Designing a minibinder against prefoldin subunit 4 from Plasmodiidae

Target sequence: MGDIKQNKYDLGLDMTVDDQKKIGKFTNLHYKEPLYEHKIKMMKENIMNIDSSIDEVSLAFDSNDIMLNIGDCFFKFDLDYIEEHLEDRKSEELANLNEMELEYKTKLNEKQKLKTELYAKFGNRIDLN

Starting binder: SSEEMQKLLSKLLSPPPPDEAAEILREIIKRYEEAIASGEYSEEERKKLEEAKEVLEEVLEAVEANMKQ

Backbone model:
């Protein structure tokens, strides 16, 4: 049976295996974009939540500096430990965010290169948006 | 056959919503598996087909993750 030439999904072209790989790579990046965006958004929100926690601990710590006694010393020690822990968590999450943003930017550049190559071969018979 | 494979792949070049994409991808992967198992291809060609299939399997995972959101 011959090809149905009026089907918009029938490009009427000889697709090589290399073309099939490019289609797969483009499609992978296309469907991963929302996942990257969601993950980056969640990381930013987590960093904001950590910042708020650091601010709360820092305010509690400053308030206790004025009222010194043996019990207050143990309480201040716990707040120092918690603040240091939160700063370490923030530093780790910022590093992870930076890596993710760099990876995403690289993937967007790869996607744009693939779009250019696919449009060059298949022309306006495709819609890669 | 090869003609139907190209038609399925062409559908990804106007990328559909995730539920339709998942169905198309499962069919394409099945056809790659059948081609690899057929014994009609050289070792080098079979390796290229496996590489193309692996990319599409990764795509299917991404599509299925979108469907859960």
């Amino acid at each position: 049976m011959g090809d149905i030439k009026q089907n918009k999904y029938d490009l009427g072209l000889d697709m090589t295996v290399d073309d099939q790989k490019k289609i797969g790579k483009f499609t992978n990046l296309h469907y991963k974009e929302p996942l990257y965006e969601h993950k980056i958004k969640m990381m930013k929100e987590n960093i904001m939540n950590i910042d708020s926690s650091i601010d709360e601990v820092s305010l509690a710590f400053d308030s206790n500096d004025i009222m010194l006694n043996i019990g207050d010393c143990f309480f201040k020690f716990d707040l120092d430990y918690i603040e240091e822990h939160l700063e370490d968590r923030k530093s780790e999450e910022l590093a992870n965010l930076n890596e993710m943003e760099l990876e995403y930017k690289t993937k967007l550049n790869e996607k744009q290169k693939l779009k250019t190559e696919l449009y060059a071969k298949f022309g306006n018979r495709i819609d890669l948006n | 056959s090869s003609e139907e494979m190209q038609k399925l792949l062409s559908k990804l070049l106007s990328p559909p919503p995730p539920d339709e994409a998942a169905e198309i991808l499962r069919e394409i992967i099945k056809r790659y598996e059948e081609a690899i198992a057929s014994g009609e291809y050289s070792e080098e060609e079979r390796k290229k087909l496996e590489e193309a299939k692996e990319v599409l399997e990764e795509v299917l995972e991404a599509v299925e993750a979108n469907m859960k959101q």

All structures and effects described here come from computational prediction, and none has been measured in an experiment.

1. K7V, in the binder's first helix, makes no appreciable difference in silico, so the starting design remains the parent, the best design so far on which each candidate is built. The lysine only grazes target N7 and Y9, and valine makes no lasting contact, so there seems little to lose here.

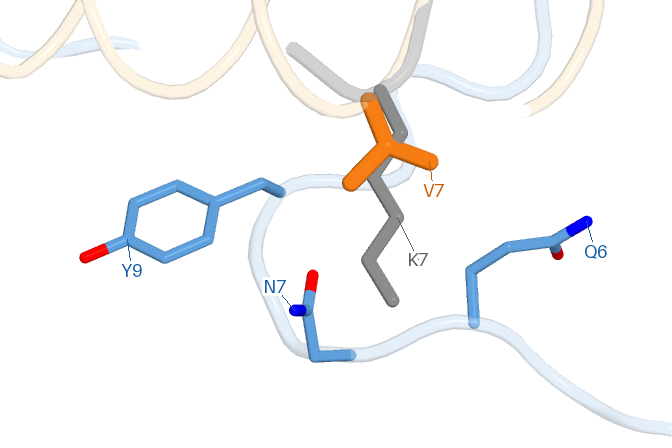
K7V beside target Q6, N7 and Y9, with the old side chain gray, the new one orange and target residues blue, as in all the close-ups. Here and below, any dashes link polar atoms that lie close in one sampled model; the text goes by what most predictions agree on, which may be fewer bonds.

2. L13R+S14I+N66W has a strongly negative predicted effect and is dropped. In the parent, L13 in helix 1 nestles against target I23, F122, I126 and L128, while its neighbour S14 hardly reaches the target. N66, in helix 3, hydrogen-bonds to the backbone of target Y31. The candidate cannot be placed with confidence. Putting a charge into that hydrophobic cluster is a plausible cause, but the swaps are not separated.

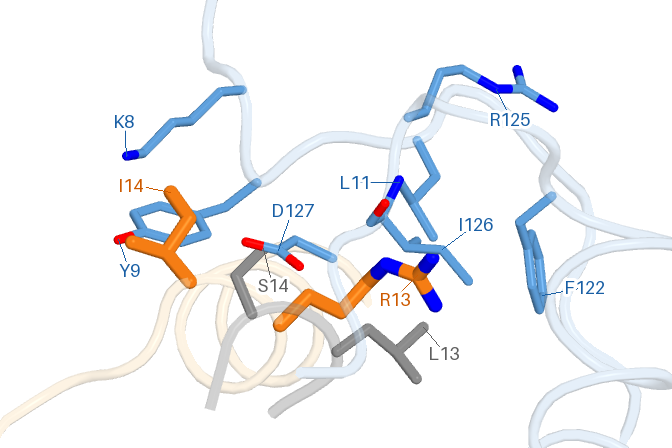
L13R and S14I laid onto the parent's pose, near target Y9, L11, F122, I126 and D127.

3. L9E is predicted to bind far more weakly and is discarded. The helix 1 leucine lies against target M15, Q20 and I23, and with glutamate there is no reliable model of the complex. A carboxylate would probably pay heavily for shedding water against this largely nonpolar surface.

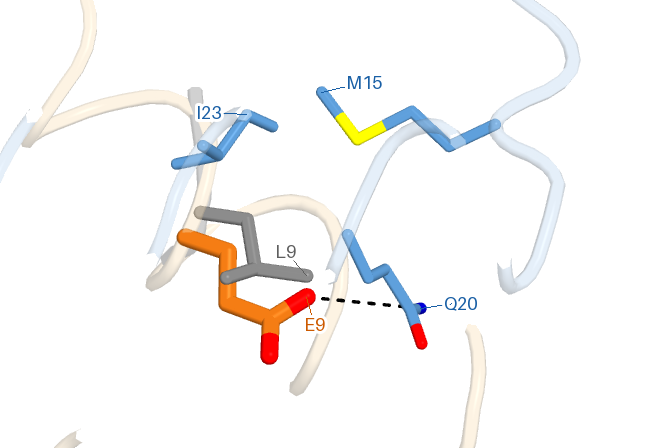
L9E with target M15, Q20 and I23.

4. N66Y performs much like the parent in silico and is not kept. Asparagine bonds to the target's Y31 backbone and touches L35, whereas tyrosine gives up the bond and rests on P34 and L35. Binder A65 also loses its contact with L35, so gains and losses may simply cancel.

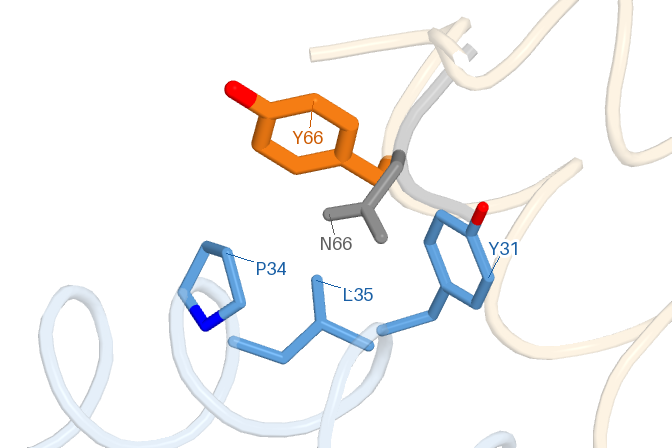
N66Y with target Y31, P34 and L35.

5. L13H underperforms badly in silico, and the parent stands. Leucine packs against target I23, F122, I126 and L128 and shares a backbone hydrogen bond with D127; with histidine, the binder's position becomes uncertain. This swap comes alone, and it suggests that a flat, polar ring is a poor substitute in that greasy cluster.

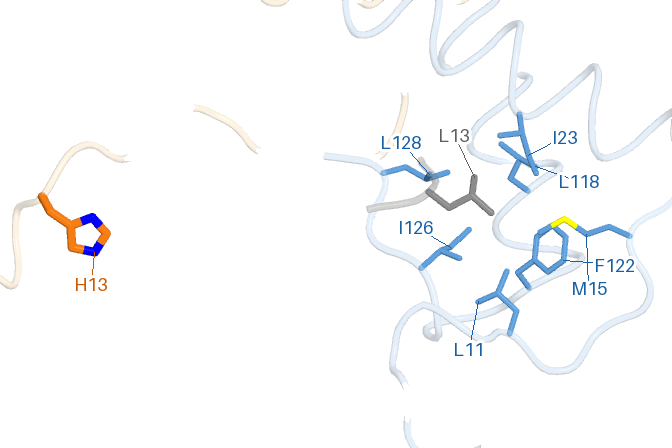
L13H laid onto the parent's pose, among target residues including I23, F122, I126 and L128.

6. S10M has a positive predicted effect and becomes the new parent. The helix 1 serine bonds to the backbone of target Y9 and touches Y9 and L11. Methionine reaches M15, F122 and I126 instead. Its long, flexible, nonpolar chain probably buries enough surface to outweigh the lost bond, along with the contacts that binder K11 and L12 lose with target Y9 and I23, respectively.

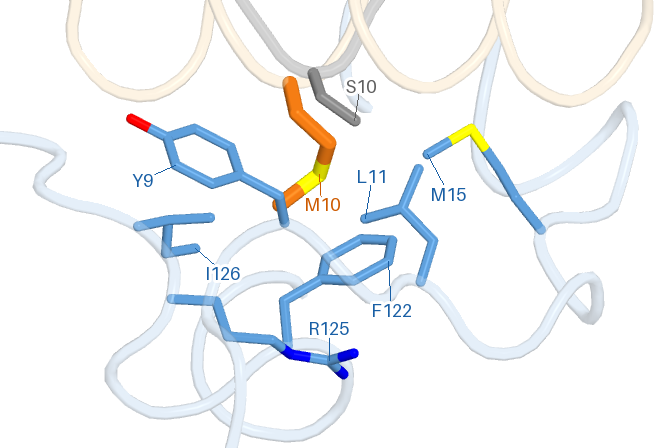
S10M with target Y9, L11, M15, F122, R125 and I126.

7. For Q6M+L13F+E58D, the predicted effect is strongly negative, and the swaps are dropped. In helix 1, M6 keeps the glutamine's contact with target M15 and adds R125. F13 retains target I126 but trades the leucine's other partners for F26, L118 and Y119. Position 58, in helix 3, is marginal with either acid. The binder shifts and its M10 leaves target M15, perhaps to make room for the ring, though no single swap can be blamed.

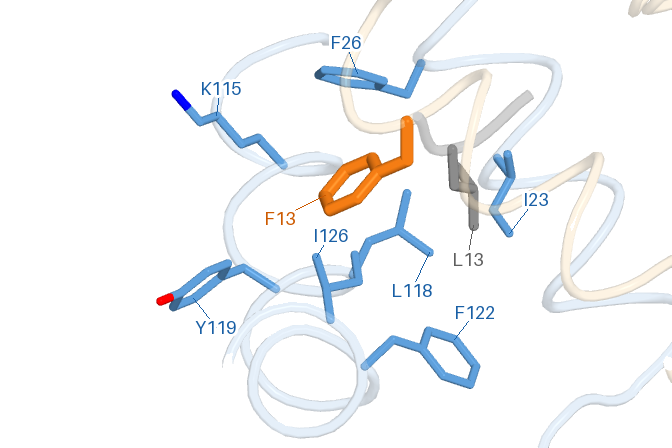
L13F among target residues including I23, F26, L118, Y119, F122 and I126.

8. Q6L is predicted to bind more weakly and is set aside. Glutamine rests on target M15, while leucine moves to F122, R125 and I126 as the whole binder shifts. Binder M10 and L13 find new partners, but L9 loses target Q20, M10 loses M15 and L13 loses F122. A hydrophobic residue here may draw helix 1 into a less favorable position.

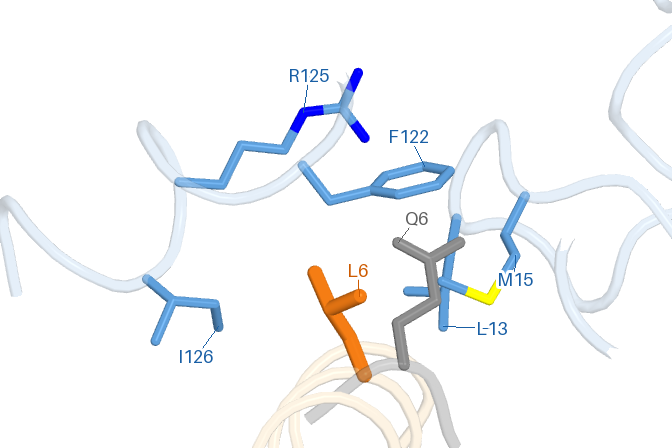
Q6L with the old binder laid onto the new pose, near target M15, F122, R125 and I126.

9. Y32L+A65D+Q69S underperforms the parent in silico and is not carried forward. Y32, in helix 2, hydrogen-bonds to target Q20, which leucine's side chain cannot do. In helix 3, A65 sits against target L35, but aspartate scarcely meets it, and the terminal serine loses the faint contacts of Q69. Either the missing bond or an acid beside a leucine could explain the decline, which new contacts with target V17 and K25 do not offset.

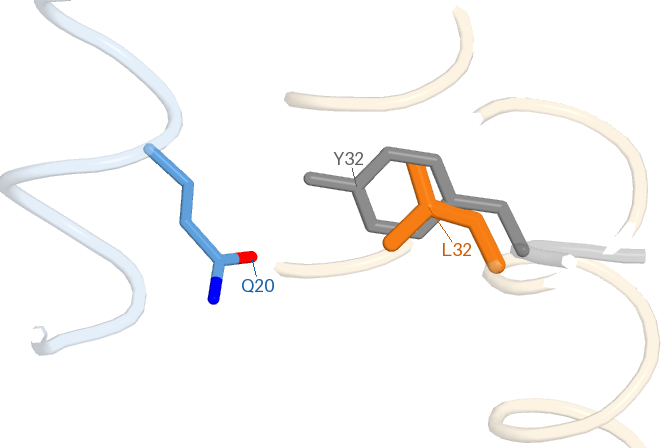
Y32L beside target Q20.

10. N66L outperforms the parent in silico and takes its place. The asparagine's hydrogen bond to the target's Y31 backbone gives way to packing against Y31, P34 and L35, and binder V55 picks up target K25. Tyrosine brought no gain here in the earlier parent, so the likely advantage is the fit of a medium-sized aliphatic side chain, which also packs against Y31.

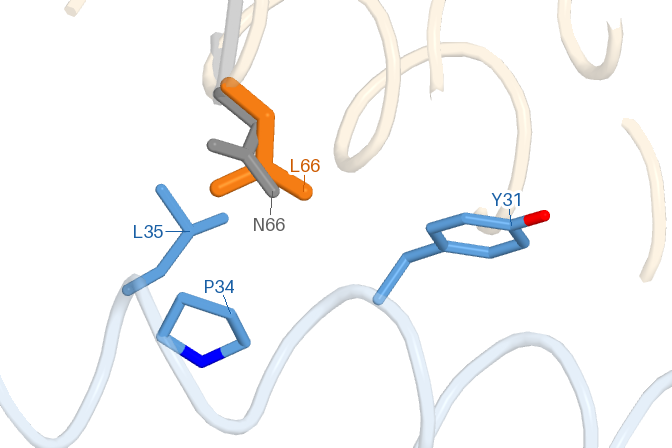
N66L with target Y31, P34 and L35.

11. P15K+E45K+A62V leaves predicted binding about where it was, and the parent is retained. In the loop after helix 1, proline touches target H30; lysine adds F26 and L128 and bonds to the L128 and N129 backbone, but comes near the like charge of K111. In helix 3, K45 newly reaches target V17, and V62 adds Y31 to the alanine's contact with K32. Meanwhile binder M10 and L13 both lose target F122, and L13 loses I126, which may cancel the gains.

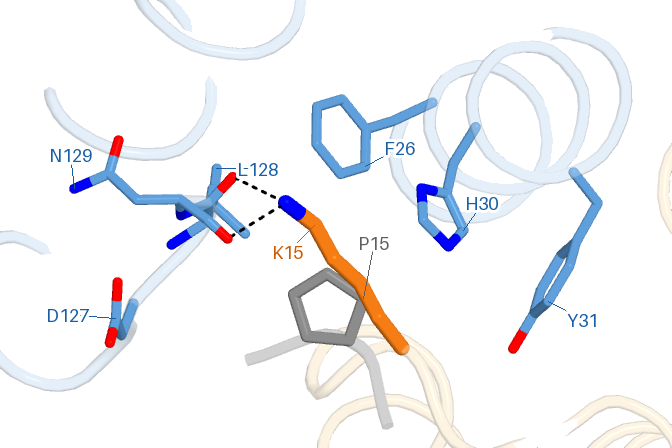
P15K with target F26, H30, Y31, D127, L128 and N129.

12. With A62M the predicted effect is negative, so alanine stays. Methionine extends the contact from target K32 to N28, Y31 and L35. Over in helix 1, however, binder L12 loses target T27, and L13 loses F122 and its backbone bond to D127. Valine was tolerated within the previous combination, so a longer side chain may disturb how the binder seats.

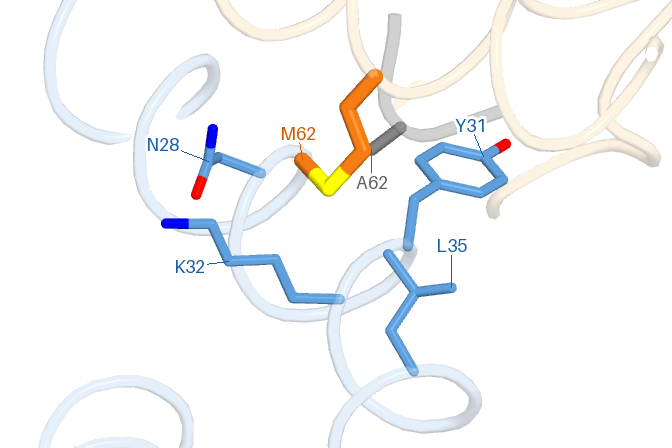
A62M with target N28, Y31, K32 and L35.

13. K7R is neutral in silico and is not adopted. Neither lysine nor arginine holds a steady contact with the target. Together with the valine result, this suggests that position 7 contributes little to the interface.

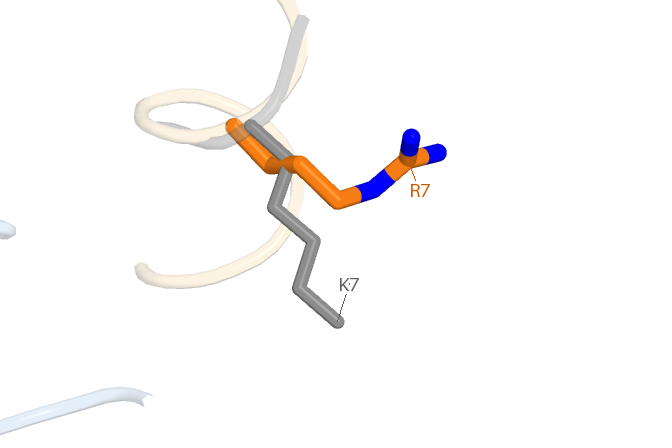
K7R, with no target residue close enough to be drawn.

14. Y41M is predicted to bind about as well as the parent, which is kept. The tyrosine, in the loop between helices 2 and 3, has no regular target partner, while methionine reaches target Y9. Binder E58 gains a hydrogen bond to target N28 and binder L12 loses T27, with no evident net benefit.

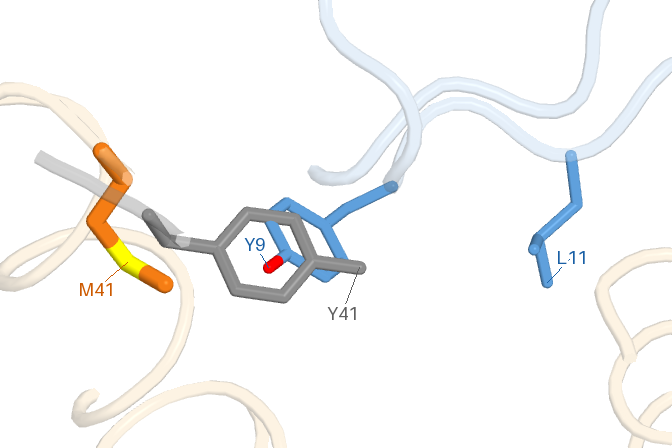
Y41M with target Y9 and L11.

15. L13D has a large negative predicted effect and is rejected. The leucine's packing on target I23, F122, I126 and L128 is replaced by no dependable binding arrangement. Aspartate is both short and charged, and the arginine, histidine and phenylalanine candidates also fared poorly, so this site appears to prefer leucine's shape as well as its nonpolar character.

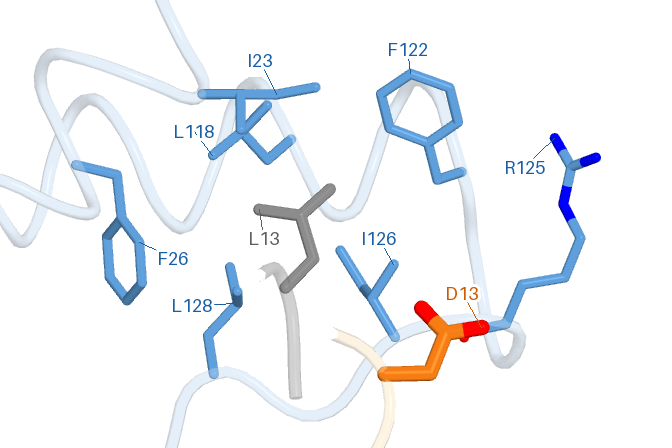
L13D laid onto the parent's pose, among target residues including I23, F122, I126 and L128.

16. E51A brings no clear change in predicted binding, and the parent stays. The helix 3 glutamate forms a salt bridge with target K21, and alanine puts nothing in its place. The bridge seems dispensable, as ion pairs often are when water competes for both charges.

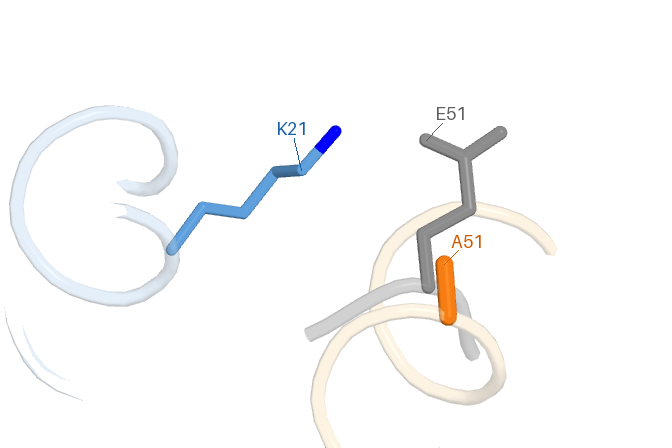
E51A beside target K21.

17. Q6K comes out level with the parent in silico and is not taken up. In this parent, glutamine touches target M15 and hydrogen-bonds to D14; lysine keeps only the packing. Given the leucine result, a long side chain with a polar tip may matter more than that particular bond.

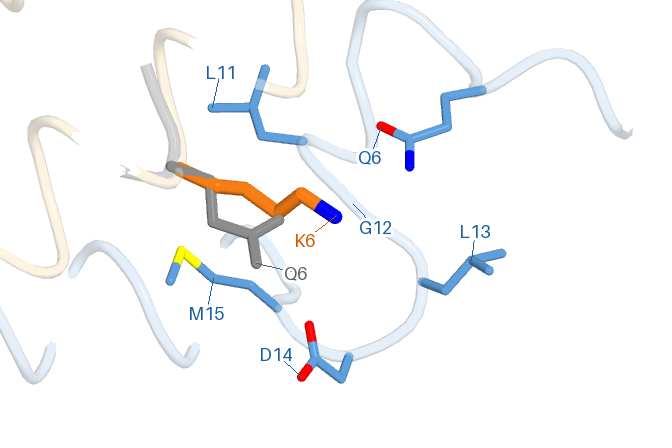
Q6K near target residues including L13, D14 and M15.

18. E3P+P15L+L56F is predicted to bind more tightly and becomes the parent. Position 3, early in helix 1, stays clear of the target. In the loop, L15 adds target F26 to the proline's contact with H30. In helix 3, L56 only brushes target G24, whereas F56 covers Q20 and G24, where glycine's lack of a side chain leaves room for a ring. Binder A52 and V59 gain target K21 and G24, respectively, although L13 loses F122, I126 and its bond to D127. The new packing at 15 and 56 is the likely benefit, but neither swap is tested alone.

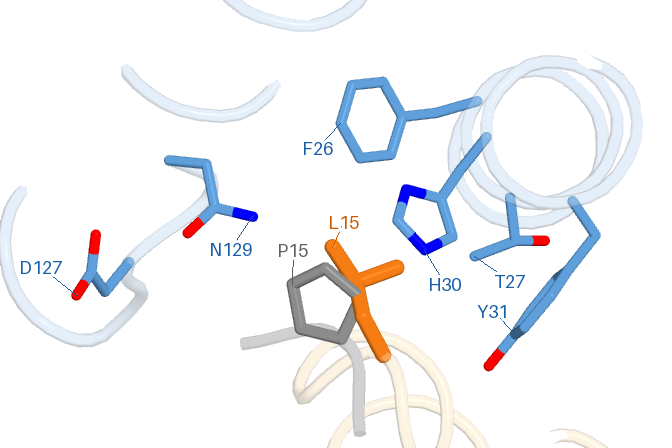
P15L near target residues including F26, T27, H30 and Y31.

19. L9M+L15I+P16A falls far below the parent in silico and is dropped. It alters L9, which lies on target M15, Q20 and I23; L15, on F26 and H30; and P16, whose backbone bonds to Y31. No trustworthy complex emerges, so contacts cannot identify the cause. Reshaped side chains or a loop loosened by losing proline could each contribute.

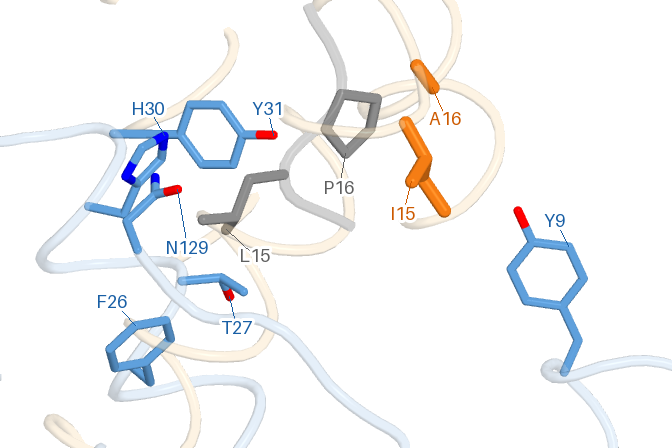
L15I and P16A laid onto the parent's pose, near target residues including F26, H30 and Y31.

The best design is candidate 18, which carries E3P+S10M+P15L+L56F+N66L. It has a confidently modelled interface and far outperforms the starting design in silico.

Final binder: SSPEMQKLLMKLLSLPPPDEAAEILREIIKRYEEAIASGEYSEEERKKLEEAKEVFEEVLEAVEALMKQ

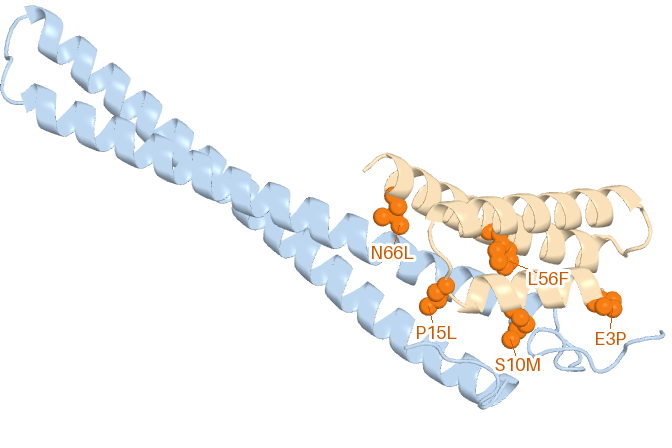
The final complex, with the target pale blue, the binder pale orange and side chains that differ from the start as orange spheres.

For this target, the predictions favor well-fitted nonpolar packing. In binder helix 1, they favor leucine at 9 and 13, both against target I23, and methionine at 10, which lies on target Y9 and L11 in the final model. In helix 3, they favor leucine at 66 against target Y31, P34 and L35, and a small residue at 62. Leucine at 15 on target F26 and H30, and phenylalanine at 56 over Q20 and G24, are supported only as part of a combination. So is the case for keeping binder P16 and Y32, which bond to target Y31 and Q20.

The predictions argue against an acid at binder position 9, polar or charged residues at 13, leucine in place of a long polar residue at 6, and methionine at 62. Positions 7, 41 and 51 tolerate the swaps tried. Extra contacts are not reliably favored when they come at the expense of packing elsewhere on the interface.